# Minibinder design against HslJ

The target is the heat shock protein HslJ from Hasllibacter halocynthiae, possibly a single domain of it.

Target sequence: MRYLTLAVSMALAGCAATSEGETSLVGLWTVTEIGGAAPAGEEPAELGFAEDGALSGSTGCNRVLGTWVAEGGTLNIEQPGTTMRLCAPAAMEQERRFLDIVATVETWGVEDGVLVIAGPEGTIRAVR

Starting binder, 63 residues: QIYIVFLGHKEYALKFRVKAKSLDEAFEIIFKALRRFIELEGVSEEDAKEMEKRLEKIKKEMQ

Folding the sequences together gives this model.
């Protein structure tokens, strides 16, 4: 079982353990940029990366359900499920960009507390 | 193969789109996604059982 064992790779934990949390993808991230634009609408967009490989998120309109695998700086996301709410046109356009970027993501990184995921369809930036 | 499945029950409406090698593999992924949705949304035990039952019926109809 390739459970995400982020702890196994970390040797620089000053607290006698691992430091996966500081450079780790795991956690709930609030999206601040989708394809070059700040999120629109009344509801936040989010990406949640669970240790067991589950992906949960929100486009700002619909919930996104899937799985993720990361190795080195690469990221692969499968997103087999979404809810089917209808939202205002701006939120629906944002959702399209969000889903396109996530479906084609290739890389991830965290710099100064900012998560960047990127691929051929664009970039999402997020904070936790 | 790409499998597209719609599941509805009460206020819950879900679309699943899965690339898989077989129907069985596709539905393993879909059931896992559904159980995650049930957990995240706090779907009642009664509704969860009905949603899973409906999904199983859909799988049988696609075979």

The site lies mostly on target β-strands, taking in Ala54, Arg63, Leu65 to Thr67 and Gly81 to Thr83, with loop residues such as Pro80 and Met84 alongside. The binder pairs its second strand with the target's backbone and lays its first helix across the neighboring surface.

Nothing here has been assayed: structures and effects on binding all come from a model. Every edit is to the binder, and each round is compared with the baseline, the best design so far.

## 1. Glu25Lys + Ile29Ser

Both edits fall in the binder's first helix, where Glu25 has no steady target contact and Ile29 rests against target Pro80. In the prediction, the pair seems to hurt. The model cannot place the variant confidently. Losing the nonpolar contact with the proline may contribute, but this round cannot separate that from the charge reversal.

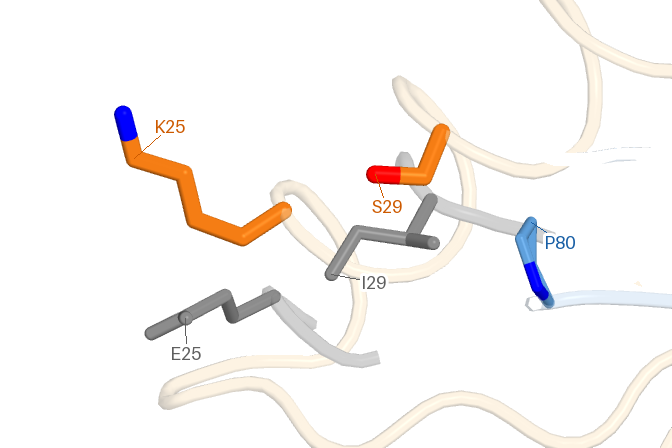
Ile29Ser and Glu25Lys with target Pro80, showing old side chains in gray, new ones in orange and target residues in blue. In every panel, a dashed line is a polar contact in that particular model; the text counts only contacts that most of the models share.

## 2. Ile29Ser

Here the isoleucine against target Pro80 is replaced alone. Predicted binding after Ile29Ser is tentatively reduced. Again no reliable pose emerges. In this background, serine probably gives up the proline contact without securing anything in return.

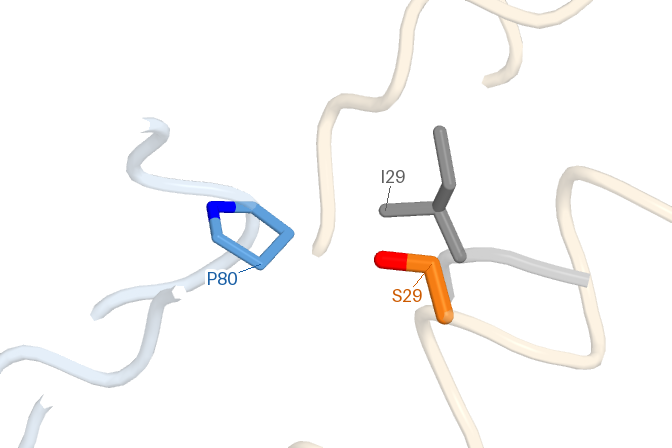
Ile29Ser with target Pro80.

## 3. Phe37Thr + Leu40Glu

Further along the helix, binder Phe37 covers target Leu65 and Thr83, while Leu40 only grazes Ser56, Arg63 and Leu65. Due to these edits, the modelled interaction is severely undermined. The binder's position becomes uncertain. Together, a smaller side chain and a new charge likely strip the nonpolar cover from target Leu65.

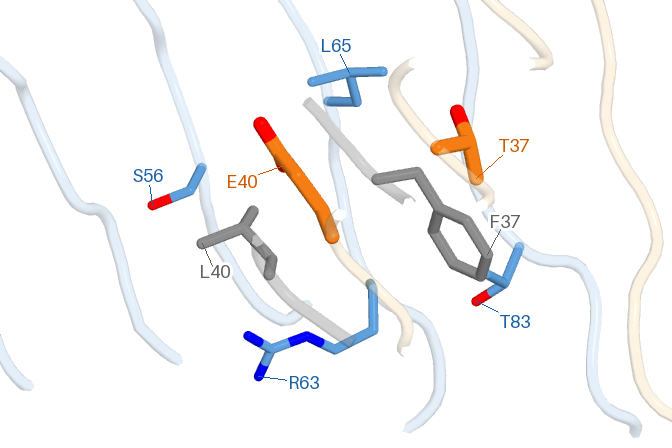
Phe37Thr and Leu40Glu with target Ser56, Arg63, Leu65 and Thr83.

## 4. Lys15Phe

Binder Lys15, in the second strand, makes a backbone hydrogen bond with target Thr82 and lies against Met84. The model's guess is that Lys15Phe weakens binding. It offers no dependable pose. Phenylalanine could keep the backbone bond, so the cause presumably lies in lysine's charge or flexibility.

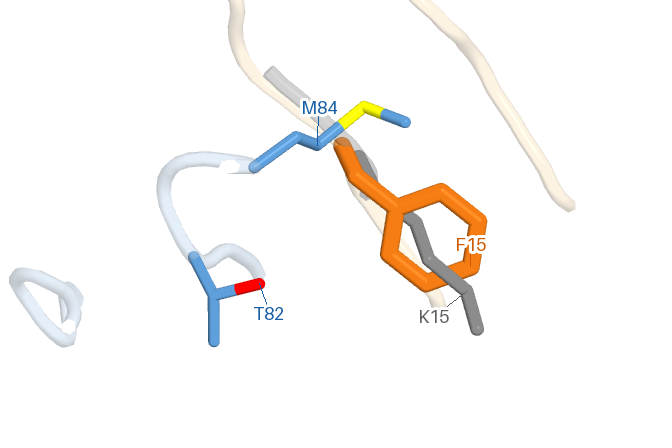
Lys15Phe with target Thr82 and Met84.

## 5. Lys15Tyr + Glu25Lys

Tyrosine replaces the binder lysine beside target Thr82 and Met84, and Glu25, which has no steady partner, reverses its charge. The calculations indicate that this pair disfavors complex formation. The docking is unresolved. The result resembles that of the other aromatic at position 15, although the second edit prevents assigning blame.

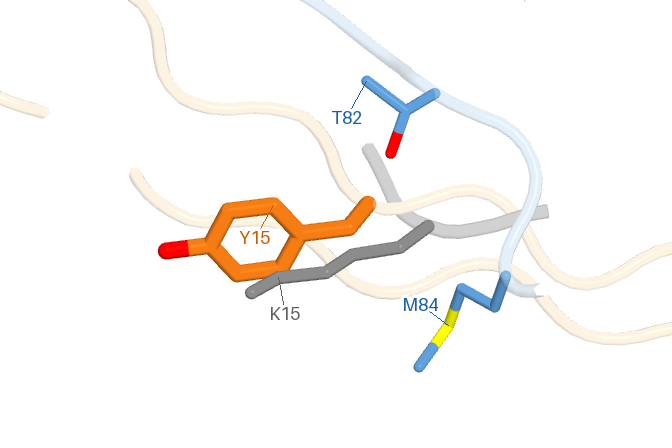
Lys15Tyr with target Thr82 and Met84.

## 6. Leu14Arg

Binder Leu14 extends from the second strand onto target Thr83. For Leu14Arg, the predicted result is a large loss relative to the baseline. No convincing complex forms in the model. A long, charged side chain is probably hard to bury here, particularly with the target's own Arg63 nearby.

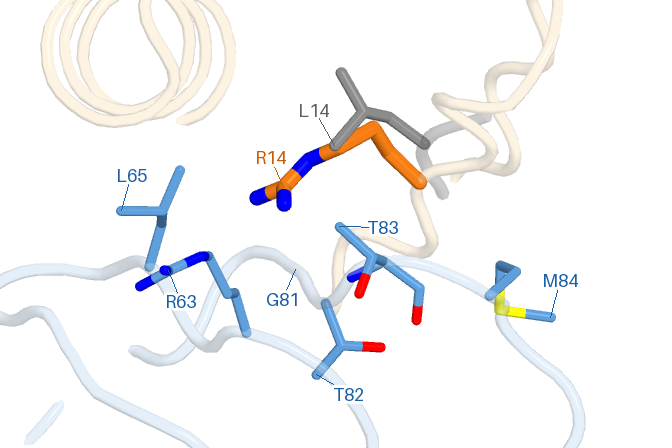
Leu14Arg with target Arg63, Leu65, Gly81, Thr82, Thr83 and Met84.

## 7. Phe16Glu

On the same face of that strand, binder Phe16 lies over target Gly81. The change seems to hurt predicted binding badly. The model cannot settle on a placement. Glycine leaves a flat patch of backbone that suits a ring, whereas glutamate would likely cover it poorly and bury a charge.

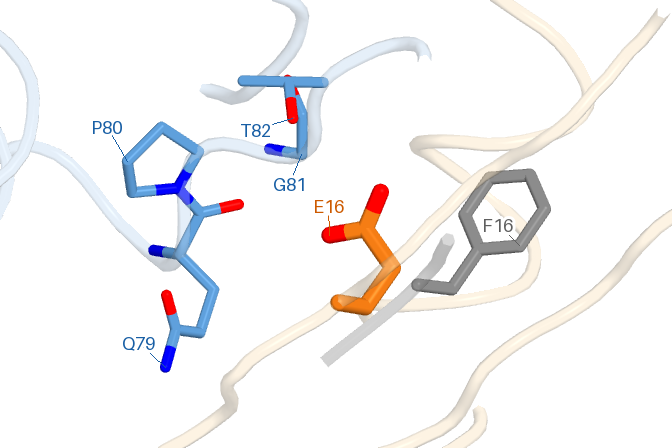
Phe16Glu with target Gln79, Pro80, Gly81 and Thr82.

## 8. Arg17Gln + Glu41Tyr

Binder Arg17 hydrogen-bonds to target Pro80, backbone to backbone, and Glu41 on the helix forms a salt bridge with target Arg63. Computed binding after these edits is tentatively reduced. The pose is uncertain. Tyrosine cannot make the salt bridge, but removing the charge at position 17 could matter as well.

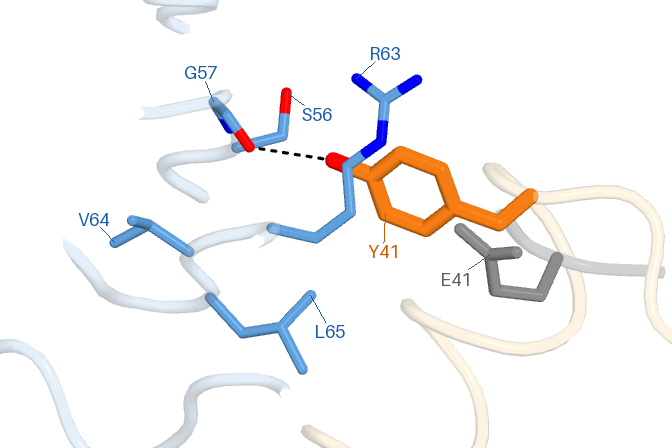
Glu41Tyr with target Ser56, Gly57, Arg63, Val64 and Leu65.

## 9. Lys15Leu

An aliphatic side chain now replaces the binder lysine next to target Thr82 and Met84. With Lys15Leu, the predicted interaction is undermined. There is no trustworthy pose to inspect. Every replacement here is neutral and more hydrophobic than lysine, suggesting that extra nonpolar bulk beside Met84 is not enough.

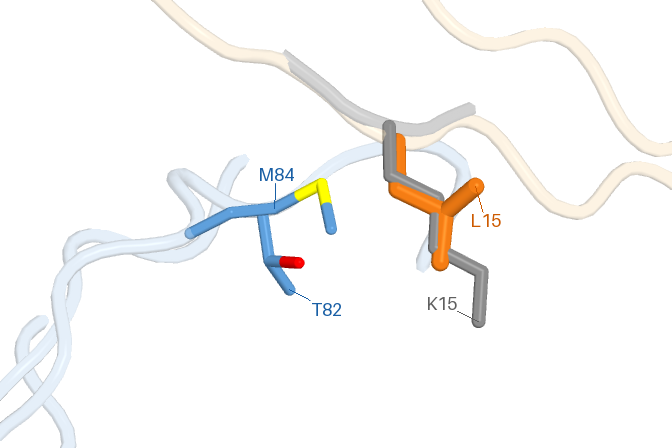
Lys15Leu with target Thr82 and Met84.

## 10. Arg17Lys + Phe37Met

These conservative edits affect binder Arg17, backbone-bonded to target Pro80, and Phe37, which sits on target Leu65 and Thr83. The model's guess is that they weaken binding. It cannot dock the variant with confidence. Charge and nonpolar character are preserved, so the shape of either original side chain may matter.

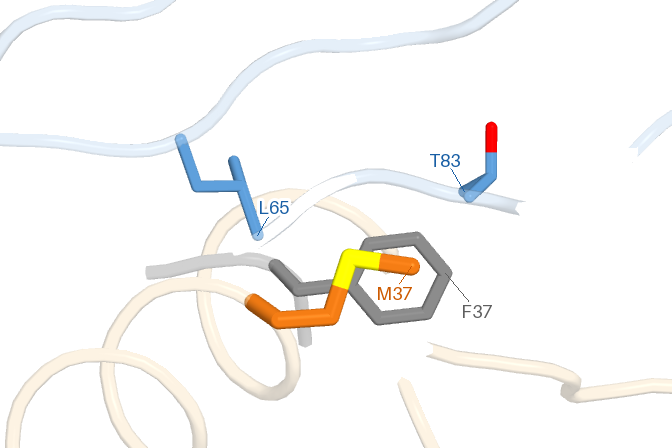
Phe37Met with target Leu65 and Thr83.

## 11. Arg17Tyr

Binder Arg17, whose contact is the backbone bond to target Pro80, is changed alone. The calculations indicate that tyrosine disfavors complex formation. The placement is again unreliable. Arginine itself appears useful, though a backbone contact does not explain why.

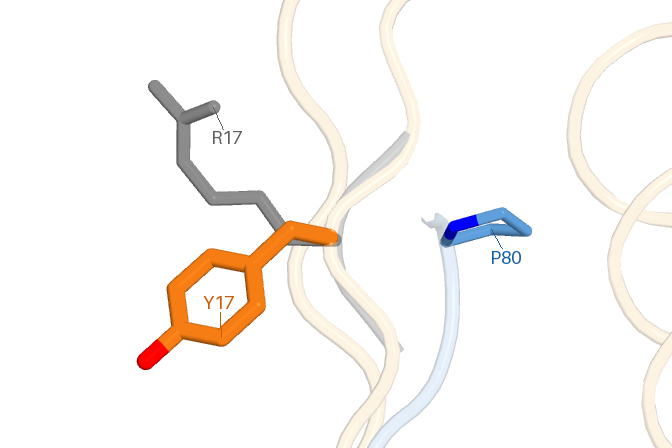
Arg17Tyr with target Pro80, the variant laid onto the earlier design's pose.

## 12. Ala20Thr + Ile29Ser

Binder Ala20, in the loop after the second strand, has no steady target contact, and Ile29 rests on target Pro80. The predicted result is a large gain, and this variant becomes the baseline.

Ser29 lies against target Thr67 and hydrogen-bonds to it and to Glu78, while Thr20 just brushes Gln79. Binder Leu14 and Phe16 now reach target Leu65, and Arg17 gains a salt bridge with target Asp100. Binder Val18 loses contact with target Pro80.

Ile29Ser alone was unfavorable, so its value depends on having Thr20, which is untested by itself. The pair may let the binder settle into a position where the serine finds polar partners.

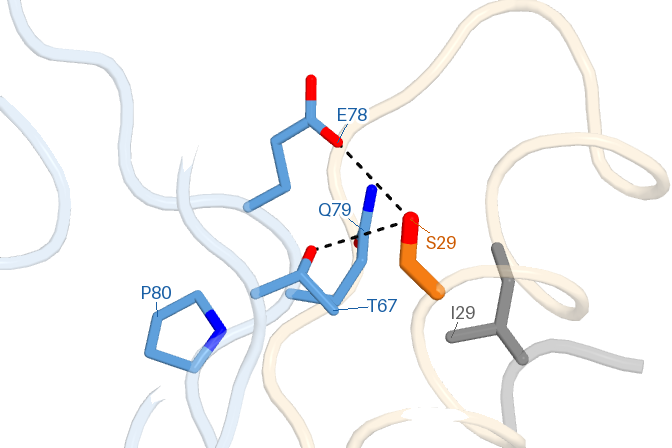
Ile29Ser with target Thr67, Glu78, Gln79 and Pro80.

## 13. Ala33Val

In the new baseline, binder Ala33 points from the helix onto target Leu65 and Gly66. Ala33Val seems to hurt greatly in the model. Valine keeps the Leu65 contact but loses Gly66. Binder Leu14 and Phe16 also leave target Leu65, and Ser29 no longer nestles against target Thr67. The branched side chain probably wedges open a tight spot.

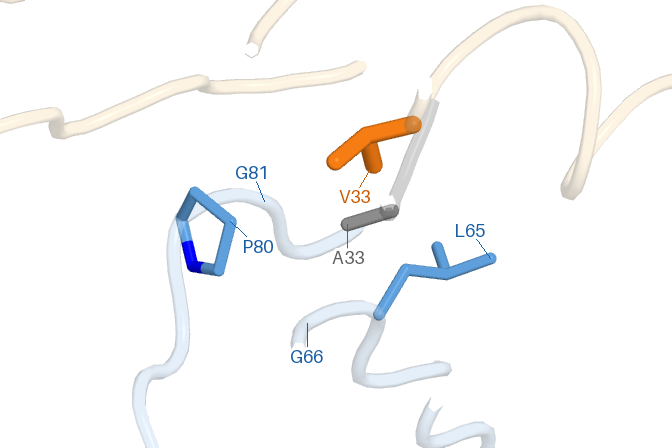
Ala33Val with target Leu65, Gly66, Pro80 and Gly81.

## 14. Lys32Ser

Binder Lys32 stretches from the helix across target Ala54 and Thr67 to hydrogen-bond with the backbone of Asp52. Predicted binding after Lys32Ser is tentatively much reduced. The serine only skims Thr67, and binder Ser29 loses its close fit against that same residue. Serine is presumably too short to reach the target's backbone as lysine does.

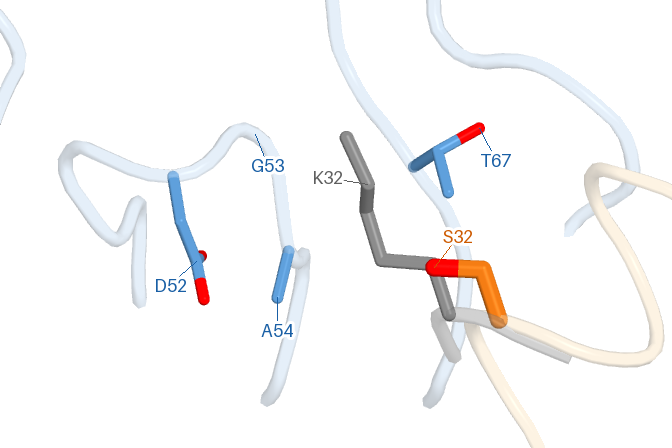
Lys32Ser with target Asp52, Gly53, Ala54 and Thr67.

## 15. Ala26Gly + Leu34Glu

In the binder's helix, Ala26 touches target Gln79 and Leu34 makes slight contact with target Leu65. Due to these edits, the computed interaction is heavily undermined. The model finds no secure pose. Glycine removes a methyl group and tends to loosen helices, while glutamate may disturb the binder's core. Either could be responsible.

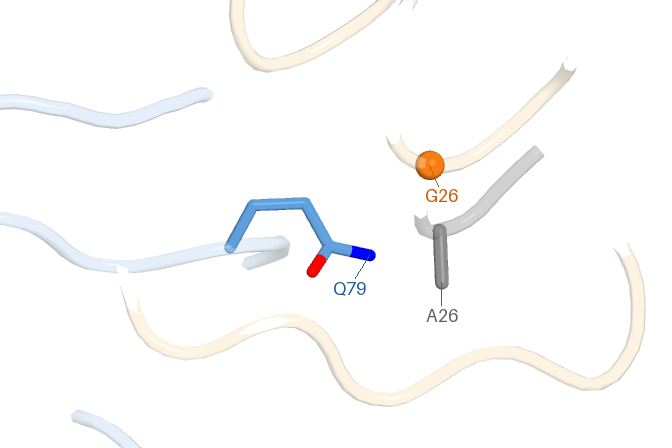
Ala26Gly with target Gln79.

## 16. Ala33Ser

Serine adds a hydroxyl to the binder alanine facing target Leu65 and Gly66. The model's guess is that Ala33Ser strengthens binding, and the edit joins the baseline.

Ser33 keeps both contacts, consistent with this spot needing a small side chain. Elsewhere, binder Lys19 gains hydrogen bonds to target Asn76 and the backbone of Ile77, and settles against Pro80. Binder Lys32 loses touch with target Ala54. The serine shows no hydrogen bond to the target, so the benefit may come indirectly from a small shift in position.

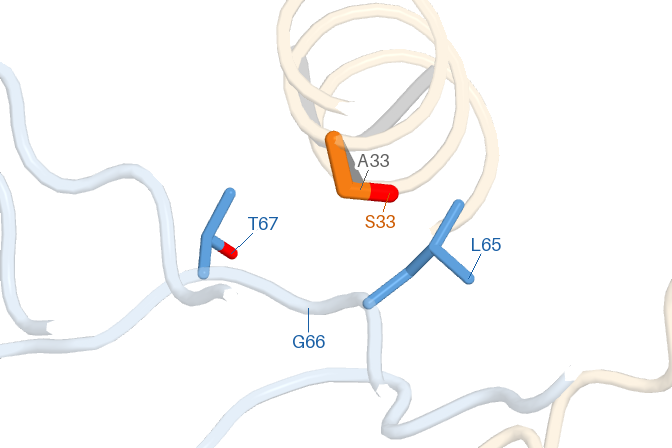
Ala33Ser with target Leu65, Gly66 and Thr67.

## 17. Lys32Leu + Glu41Asp

Binder Lys32 bonds to the backbone of target Asp52 and lies on Thr67, while Glu41 both leans against and forms a salt bridge with target Arg63. The calculations indicate that these edits strongly disfavor complex formation, and neither is kept.

Leu32 touches target Asp52, Ala54 and Thr67 but cannot make the side-chain hydrogen bond. Asp41 keeps the salt bridge without the close packing. Binder Lys19 loses its links to target Asn76 and Pro80, and Ala26 leaves target Gln79. The missing bond to Asp52 echoes Lys32Ser, although the shorter acid may share the blame.

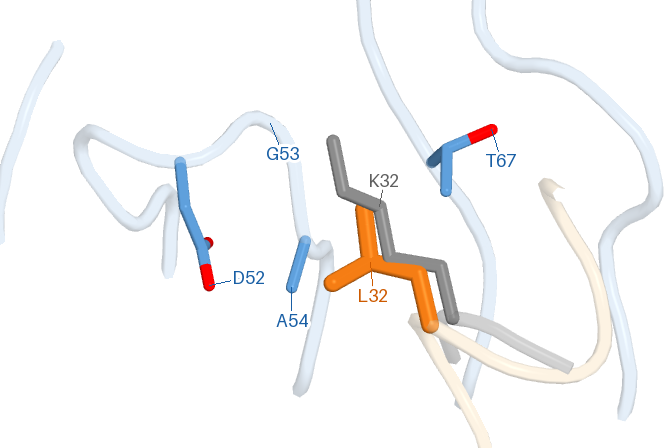
Lys32Leu with target Asp52, Gly53, Ala54 and Thr67.

## The best design

The best design comes from round 16 and carries Ala20Thr + Ile29Ser + Ala33Ser. Its predicted binding is far better than that of the starting design, and its modelled interface is confident.

Final sequence: QIYIVFLGHKEYALKFRVKTKSLDEAFESIFKSLRRFIELEGVSEEDAKEMEKRLEKIKKEMQ

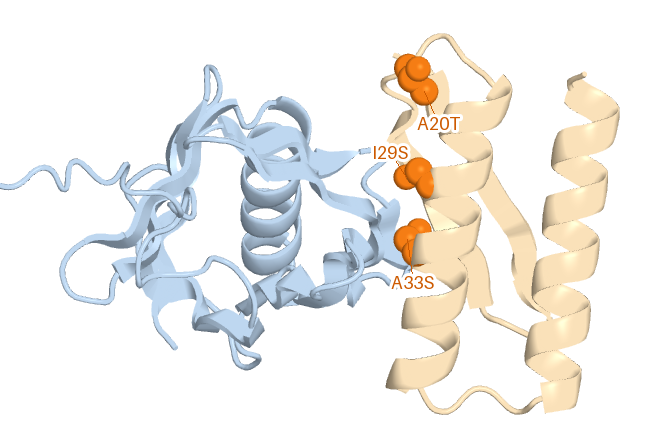
The whole final complex, with the target in pale blue, the binder in pale orange and side chains that differ from the start as orange spheres.

## What the target wants

The predictions favor a binder strand whose backbone pairs at positions 13, 15 and 17 with target Met84, Thr82 and Pro80. Binder Leu14, Phe16 and Phe37 provide nonpolar cover around target Leu65, Gly81 and Thr83. Lysine is preferred at binder position 15, and arginine at 17, where it reaches target Asp100.

Along the binder's helix, the model prefers a small residue at 33, with serine ahead of alanine. Serine at 29 is favored when accompanied by Thr20. In the best design it hydrogen-bonds to target Thr67 and Gln79, and the backbone at Thr20 also bonds to Gln79. Long, charged side chains complete the interface: binder Lys19 engages target Asn76, Ile77 and Ala103, Lys32 reaches the backbone of target Asp52, and Glu41 pairs with target Arg63.

The predictions argue against charges at binder positions 14 and 16, hydrophobic replacements at 15, branched bulk at 33 and loss of the lysine at 32. The case for keeping Ala26, Leu34, Phe37, Leu40 and Glu41 is less certain, because each was changed only alongside another edit.